The target is a nitroreductase family deazaflavin-dependent oxidoreductase from Streptomycetaceae.

Target sequence: MLFQQAHIEAYESSDGKIGHEWMEGVYTLVLHTVGRTSGAVRKFAVIYREVDGRYVLVASRGGMDTHPNWYLNLVAQPEVQVQVAAEKFTVRAHTAEGPERAALWPLMVETFPTYAEYQQMTSRVLPVVVLTRV

Starting minibinder sequence: MEVEMTLEEFRRLIRRLREKGLFSASPDYSYDEERNIVTARFPEEFRLQVFSILDEVFYDDDD

All structures and outcomes here are computed predictions, not laboratory measurements.

## Mutant 1: E4I, E56Q, F58V

Predicted binding after E4I, E56Q and F58V is stronger than for the starting design. On the binder's first strand, Ile4 keeps the backbone hydrogen bonds to target Met1 and Phe3 and lies against Leu2, plausibly a better partner for isoleucine than for glutamate. On its second helix, Gln56 and Val58 still touch target Met64 and Gln4, respectively. The contributions cannot be separated, and this mutant becomes the reference, the best design so far.

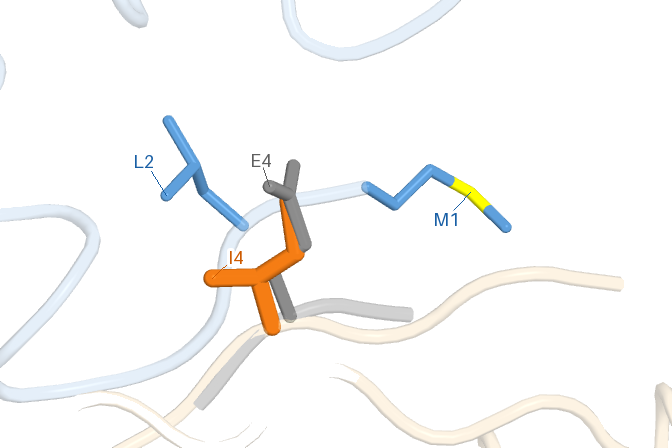
E4I beside target Met1 and Leu2, with the old side chain gray, the new one orange and target residues blue. Each close-up shows one of several predicted models, with close polar atoms joined by dashes; the text follows the consensus of the predictions, so the two can differ.

## Mutant 2: E9R, D55T

Next to the reference, the E9R/D55T mutant is predicted to bind far worse and is dropped. In the reference, binder Glu9 hydrogen-bonds to the backbone of target Gln5, and binder Asp55 to target Ser60 and the Gly62 backbone. Disrupting either site could be costly, but the mutant cannot be placed reliably on the target, so its contacts are unknown.

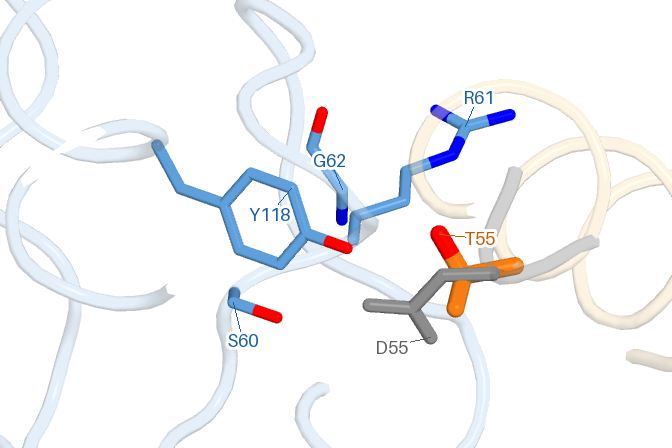
D55T with target Ser60, Arg61, Gly62 and Tyr118.

## Mutant 3: V3L

The sequence containing V3L is expected to bind more loosely, so valine stays. Binder Val3 rests against target Phe3, while leucine reaches Met1 as well. The added contact does not explain the decline.

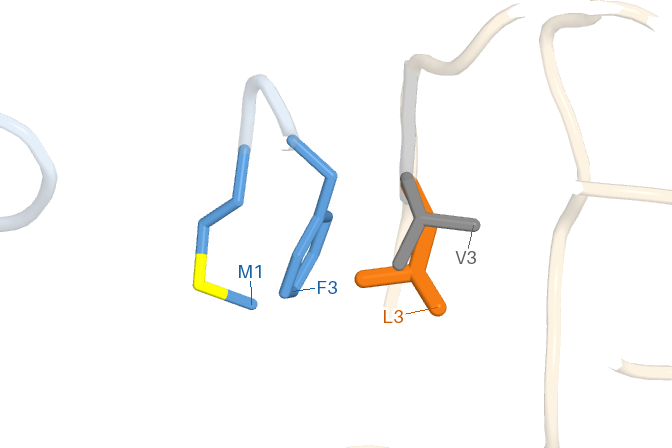
V3L near target Met1 and Phe3.

## Mutant 4: M1I

M1I makes little difference to modelled complex formation and is not kept. Either side chain at the start of the binder's strand touches target Met1, suggesting some tolerance for hydrophobic shape. A new hydrogen bond from the binder's Phe51 backbone to target Tyr118 brings no evident benefit.

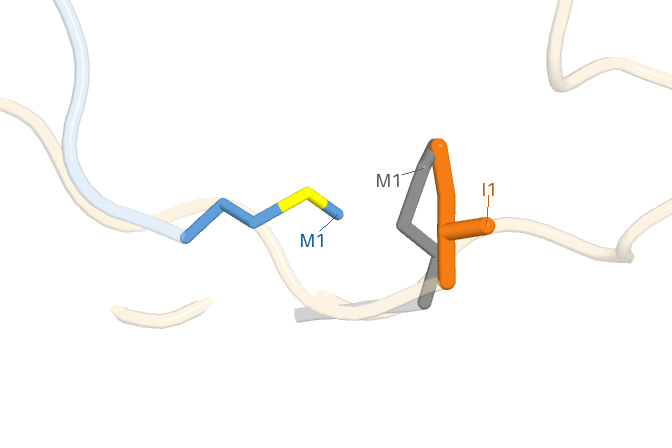
M1I beside target Met1.

## Mutant 5: E2D, R47K

Computed binding after E2D and R47K is weaker, and the reference stands. Binder Asp2 preserves the backbone pairing with target Met1. Binder Arg47 grazes target Met1 and Met23, whereas lysine grazes only Met23, and binder Ile37 loses target Ala6. Both mutations conserve charge, and these small shifts do not reveal which is responsible.

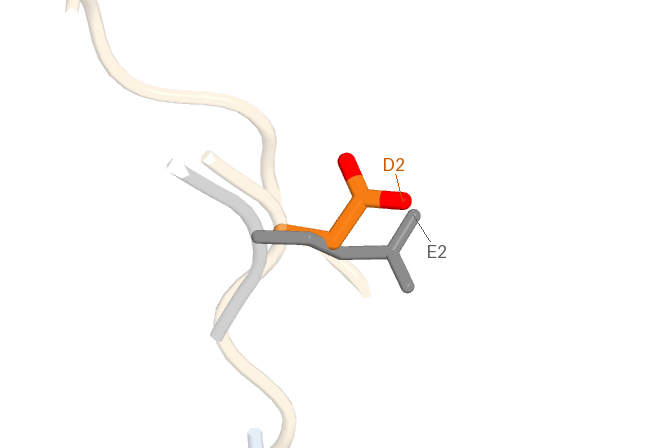
E2D, with no target residue near enough to draw.

## Mutant 6: S52I, D61A

Compared with the reference, the S52I/D61A mutant is predicted to bind better, and both mutations are carried forward. Binder Ser52 hydrogen-bonds to the backbone of target Gly62; isoleucine instead lies against target Tyr118 and Met121, aromatic and nonpolar partners that probably suit it. In the binder's tail, Asp61 has no stable contact, while Ala61 bonds through its backbone to target Asn69. Either mutation could contribute.

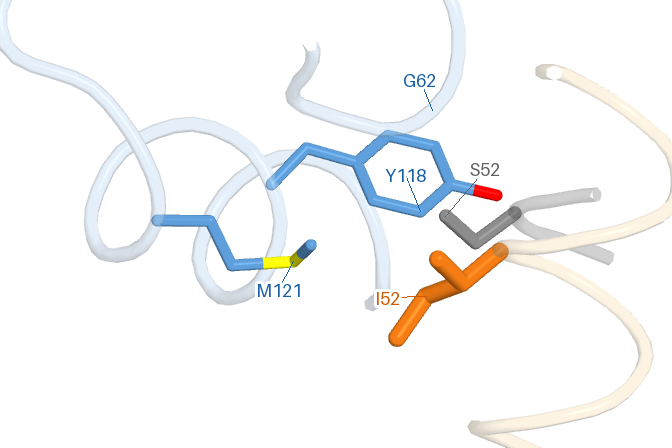
S52I with target Gly62, Tyr118 and Met121.

## Mutant 7: F51M

The sequence carrying F51M is modelled as binding less tightly and is set aside. Binder Met51 still meets target Met1, Trp22 and Phe112, but the backbone bond to target Tyr118 disappears, and binder Asp55 no longer rests on target Gly62. A rigid ring may fill this largely aromatic patch better than a flexible chain.

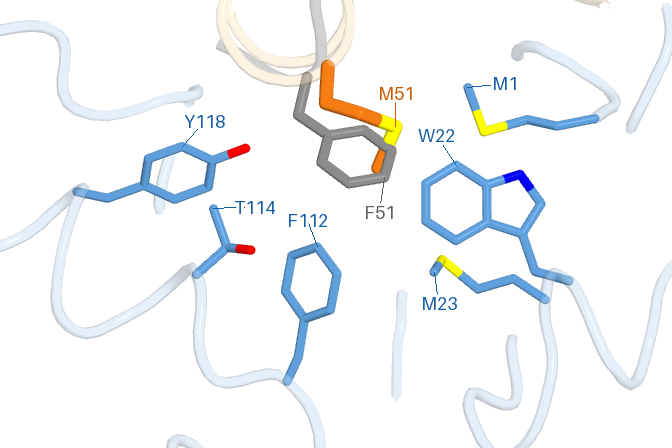
F51M among target Met1, Trp22, Met23, Phe112, Thr114 and Tyr118.

## Mutant 8: Y59E, A61E

Y59E and A61E together bring a predicted loss in complex formation, and neither is kept. Binder Tyr59 only brushes target Phe44, whereas Glu59 contacts target Arg61 and Pro68 and hydrogen-bonds to Asn69. Binder Glu61 retains the backbone bond to that asparagine. Meanwhile, target Tyr118 loses its bond to binder Phe51 and its packing with binder Asp55. Added charge near an already acidic tail may also be unfavorable.

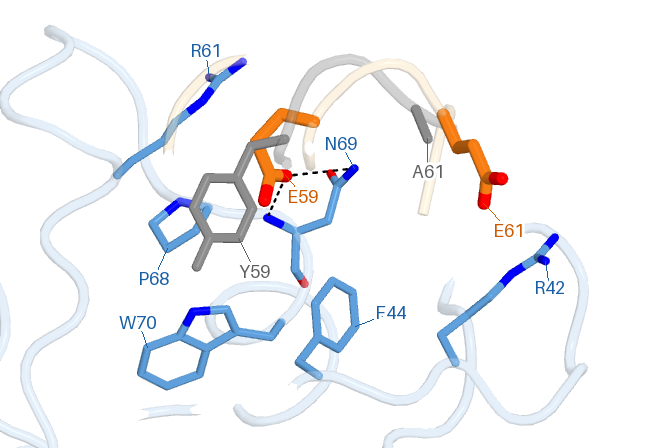
Y59E and A61E with target Arg42, Phe44, Arg61, Pro68, Asn69 and Trp70.

## Mutant 9: Y59F, D63S

Binding after Y59F and D63S is predicted to be far weaker, leaving the reference unchanged. Binder Asp63 hydrogen-bonds along the target loop from Arg36 to Ser38 and to Asn73, and forms a salt bridge with target Arg42. Serine makes only a backbone bond to Ser38. Since binder Phe59 settles against target Phe44, the lost aspartate network is the likelier cause, although it is not tested alone.

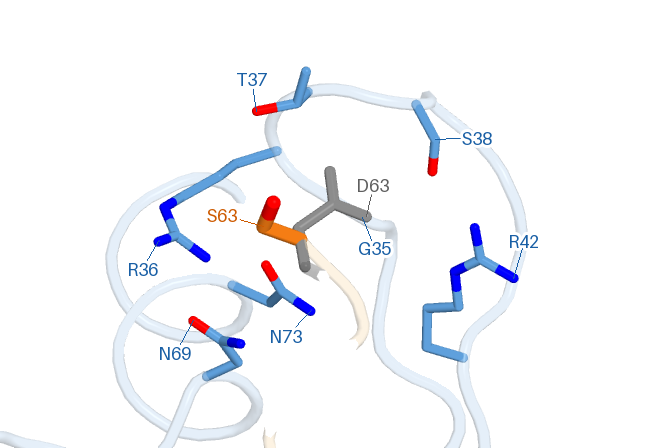
D63S with target Gly35 to Ser38, Arg42, Asn69 and Asn73.

## Mutant 10: Y59G, A61D

Against the reference, the Y59G/A61D mutant is computed to bind worse and is not adopted. Binder Gly59 trades tyrosine's glancing contact with target Phe44 for backbone bonds to target Arg61 and Asn69, and binder Asp61 keeps alanine's backbone bond to the latter. Binder Thr6 and Val58 lose target Gln5 and Phe3, respectively. These mixed changes do not single out either mutation.

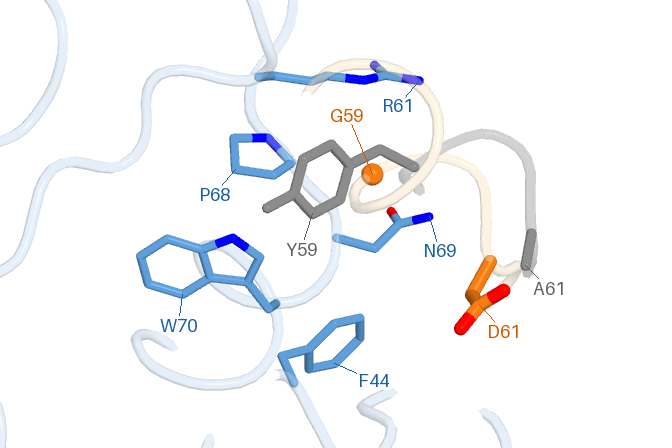
Y59G and A61D with target Phe44, Arg61, Pro68, Asn69 and Trp70.

## Mutant 11: L48F

The sequence containing L48F is expected to bind much more loosely, so leucine stays. Binder Leu48 lies against target Glu117, and phenylalanine also reaches Thr114. However, binder Met5 and Glu9 lose target Phe3, and binder Phe51 loses its bond to target Tyr118. The bulkier ring may shift how the binder sits against this target helix.

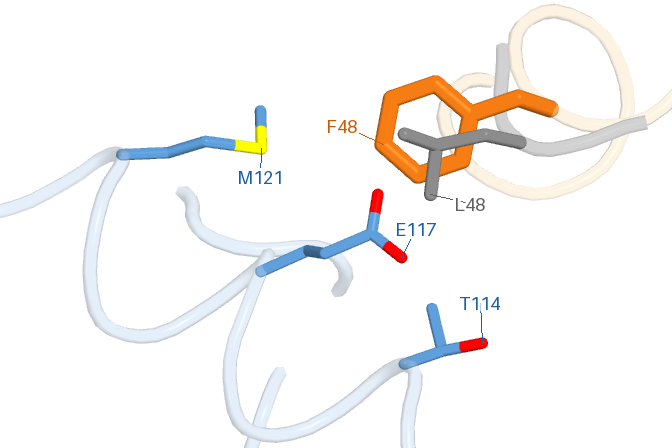
L48F near target Thr114, Glu117 and Met121.

## Mutant 12: I4L, F51L

The predicted consequence of I4L and F51L is a loss of binding strength, and both are dropped. Binder Leu4 reproduces the strand contacts of isoleucine. Binder Leu51 keeps target Met1 and Trp22 but loses Phe112 and the backbone bond to Tyr118. As with F51M, this fits a preference for phenylalanine, though I4L may share the cost.

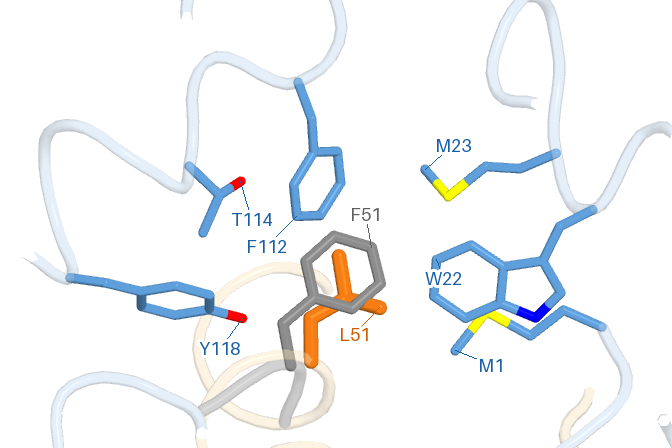
F51L among target Met1, Trp22, Met23, Phe112, Thr114 and Tyr118.

## Mutant 13: M5E, V58L, Y59E

Modelled binding after M5E, V58L and Y59E is far weaker, and the reference stands. Binder Met5 and Val58 both cover target Phe3; Glu5 only skims it, and Leu58 loses both it and target Phe44. Binder Glu59 gains a salt bridge to target Arg61 and hydrogen bonds to Asn69, which apparently cannot offset the lost hydrophobic packing.

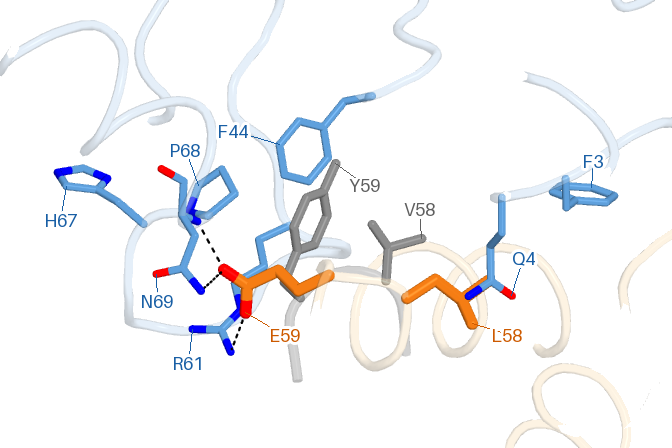
Y59E and V58L with target Phe3, Gln4, Phe44, Arg61 and His67 to Asn69.

## Mutant 14: Q56S, V58S

Next to the reference, the Q56S/V58S mutant is predicted to bind about equally well and is not carried forward. Binder Ser56 keeps target Met64 but loses glutamine's bond to the Gly62 backbone. Binder Ser58 leaves target Phe3 and only grazes Gln4 and Phe44. Both helix positions therefore seem to tolerate a small polar residue, hinting that lost packing at position 58 is not the main cost in mutant 13.

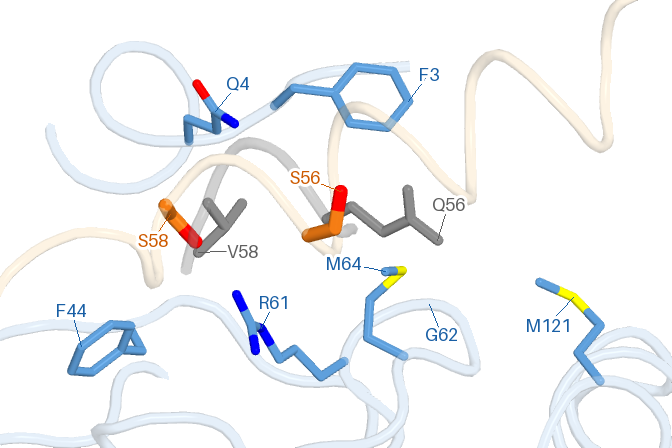
Q56S and V58S with target Phe3, Gln4, Phe44, Arg61, Gly62, Met64 and Met121.

## Mutant 15: Y59G

The sequence carrying Y59G alone is computed to bind more tightly and becomes the reference. Binder Gly59 exchanges a marginal contact with target Phe44 for a hydrogen bond to the Asn69 backbone. Removing a poorly engaged ring may let the end of the helix approach the target. Mutant 10 differs from this one only by A61D, so aspartate at binder position 61 accounts for its poorer result.

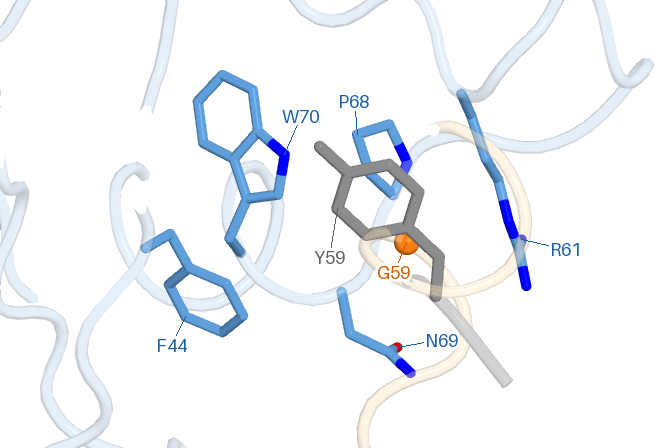
Y59G with target Phe44, Arg61, Pro68, Asn69 and Trp70.

## Mutant 16: I4E, Q56E, V58F

I4E, Q56E and V58F, which restore the starting residues, cause a large predicted loss in complex formation and are discarded. Binder Glu4 keeps the strand pairing but no longer packs against target Met1. Binder Glu56 loses target Gly62, and binder Phe58 touches target Gln4 instead of Phe44. Binder Asp55 also loses its bond to target Ser60. The result agrees with mutant 1, again without separating the mutations.

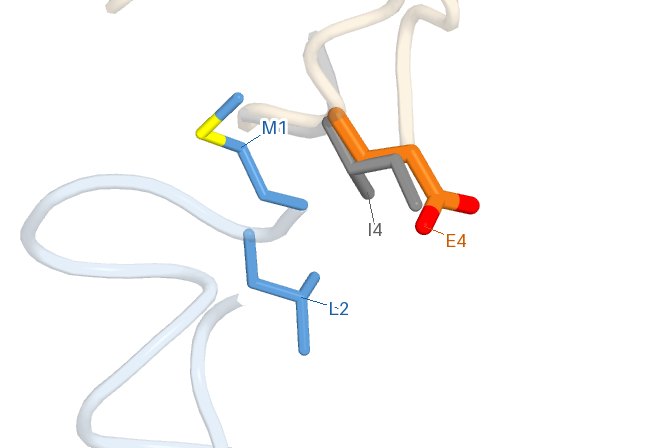
I4E beside target Met1 and Leu2.

## Mutant 17: V57L

Predicted binding after V57L is stronger, and this mutant becomes the reference. Binder Val57 lightly touches target Gln4, and leucine touches Phe3 just as lightly, so direct contact explains little. Binder Glu9 and Val58 gain packing against target Phe3 while binder Val3 loses it, suggesting an indirect adjustment around that ring.

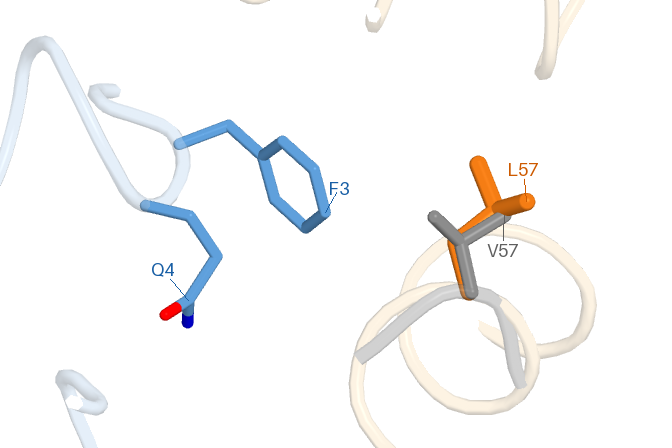
V57L near target Phe3 and Gln4.

## Mutant 18: I4Y, I52D

Compared with the reference, the I4Y/I52D mutant is expected to bind far worse and is rejected. Binder Tyr4 preserves the strand pairing and adds packing against target Met1. Binder Asp52 hydrogen-bonds to target Tyr118 but loses Met121. Placing a charge on this nonpolar surface is a plausible penalty, although an effect of I4Y cannot be excluded.

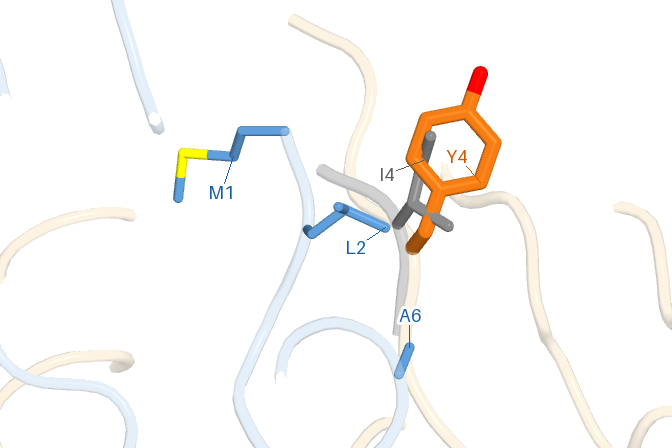
I4Y with target Met1, Leu2 and Ala6.

## Final design and target preferences

The best design overall is mutant 17, which carries E4I, S52I, E56Q, V57L, F58V, Y59G and D61A. It is predicted to bind far better than the starting design, with a confidently modelled interface.

Final sequence: MEVIMTLEEFRRLIRRLREKGLFSASPDYSYDEERNIVTARFPEEFRLQVFIILDQLVGDADD

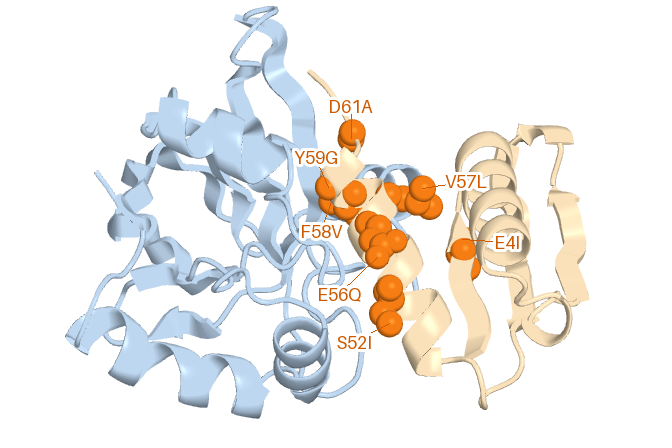
The final complex, with the target pale blue, the binder pale orange and side chains that differ from the start as orange spheres.

The predictions favor a binder strand whose backbone at positions 2 and 4 pairs with target Met1 and Phe3. Hydrophobic side chains accompany it: valine is preferred to leucine at position 3, Ile4 meets target Leu2, and binder Met5 and Leu54 lie against target Phe3.

Along the binder's second helix, they favor leucine at 48 and 57, phenylalanine at 51 against target Trp22 and Phe112, and probably a nonpolar residue at 52 against target Tyr118 and Met121. Small or neutral residues suit 56 and 58, while glycine at 59 and alanine at 61 suit the approach to target Asn69. Binder Asp55 and Asp63 appear to anchor the target loops at Ser60 to Gly62 and Arg36 to Ser38, respectively, though neither is mutated alone.

The predictions argue against phenylalanine at binder position 48, methionine at 51 and aspartate at 61. Less certainly, because the evidence comes from combined mutations, they disfavor acidic residues at 4, 5 and 52 and the replacement of binder Glu9, Asp55 or Asp63. Extra contacts alone are a poor guide, since several mutants add them at the mutated position and still lose predicted affinity.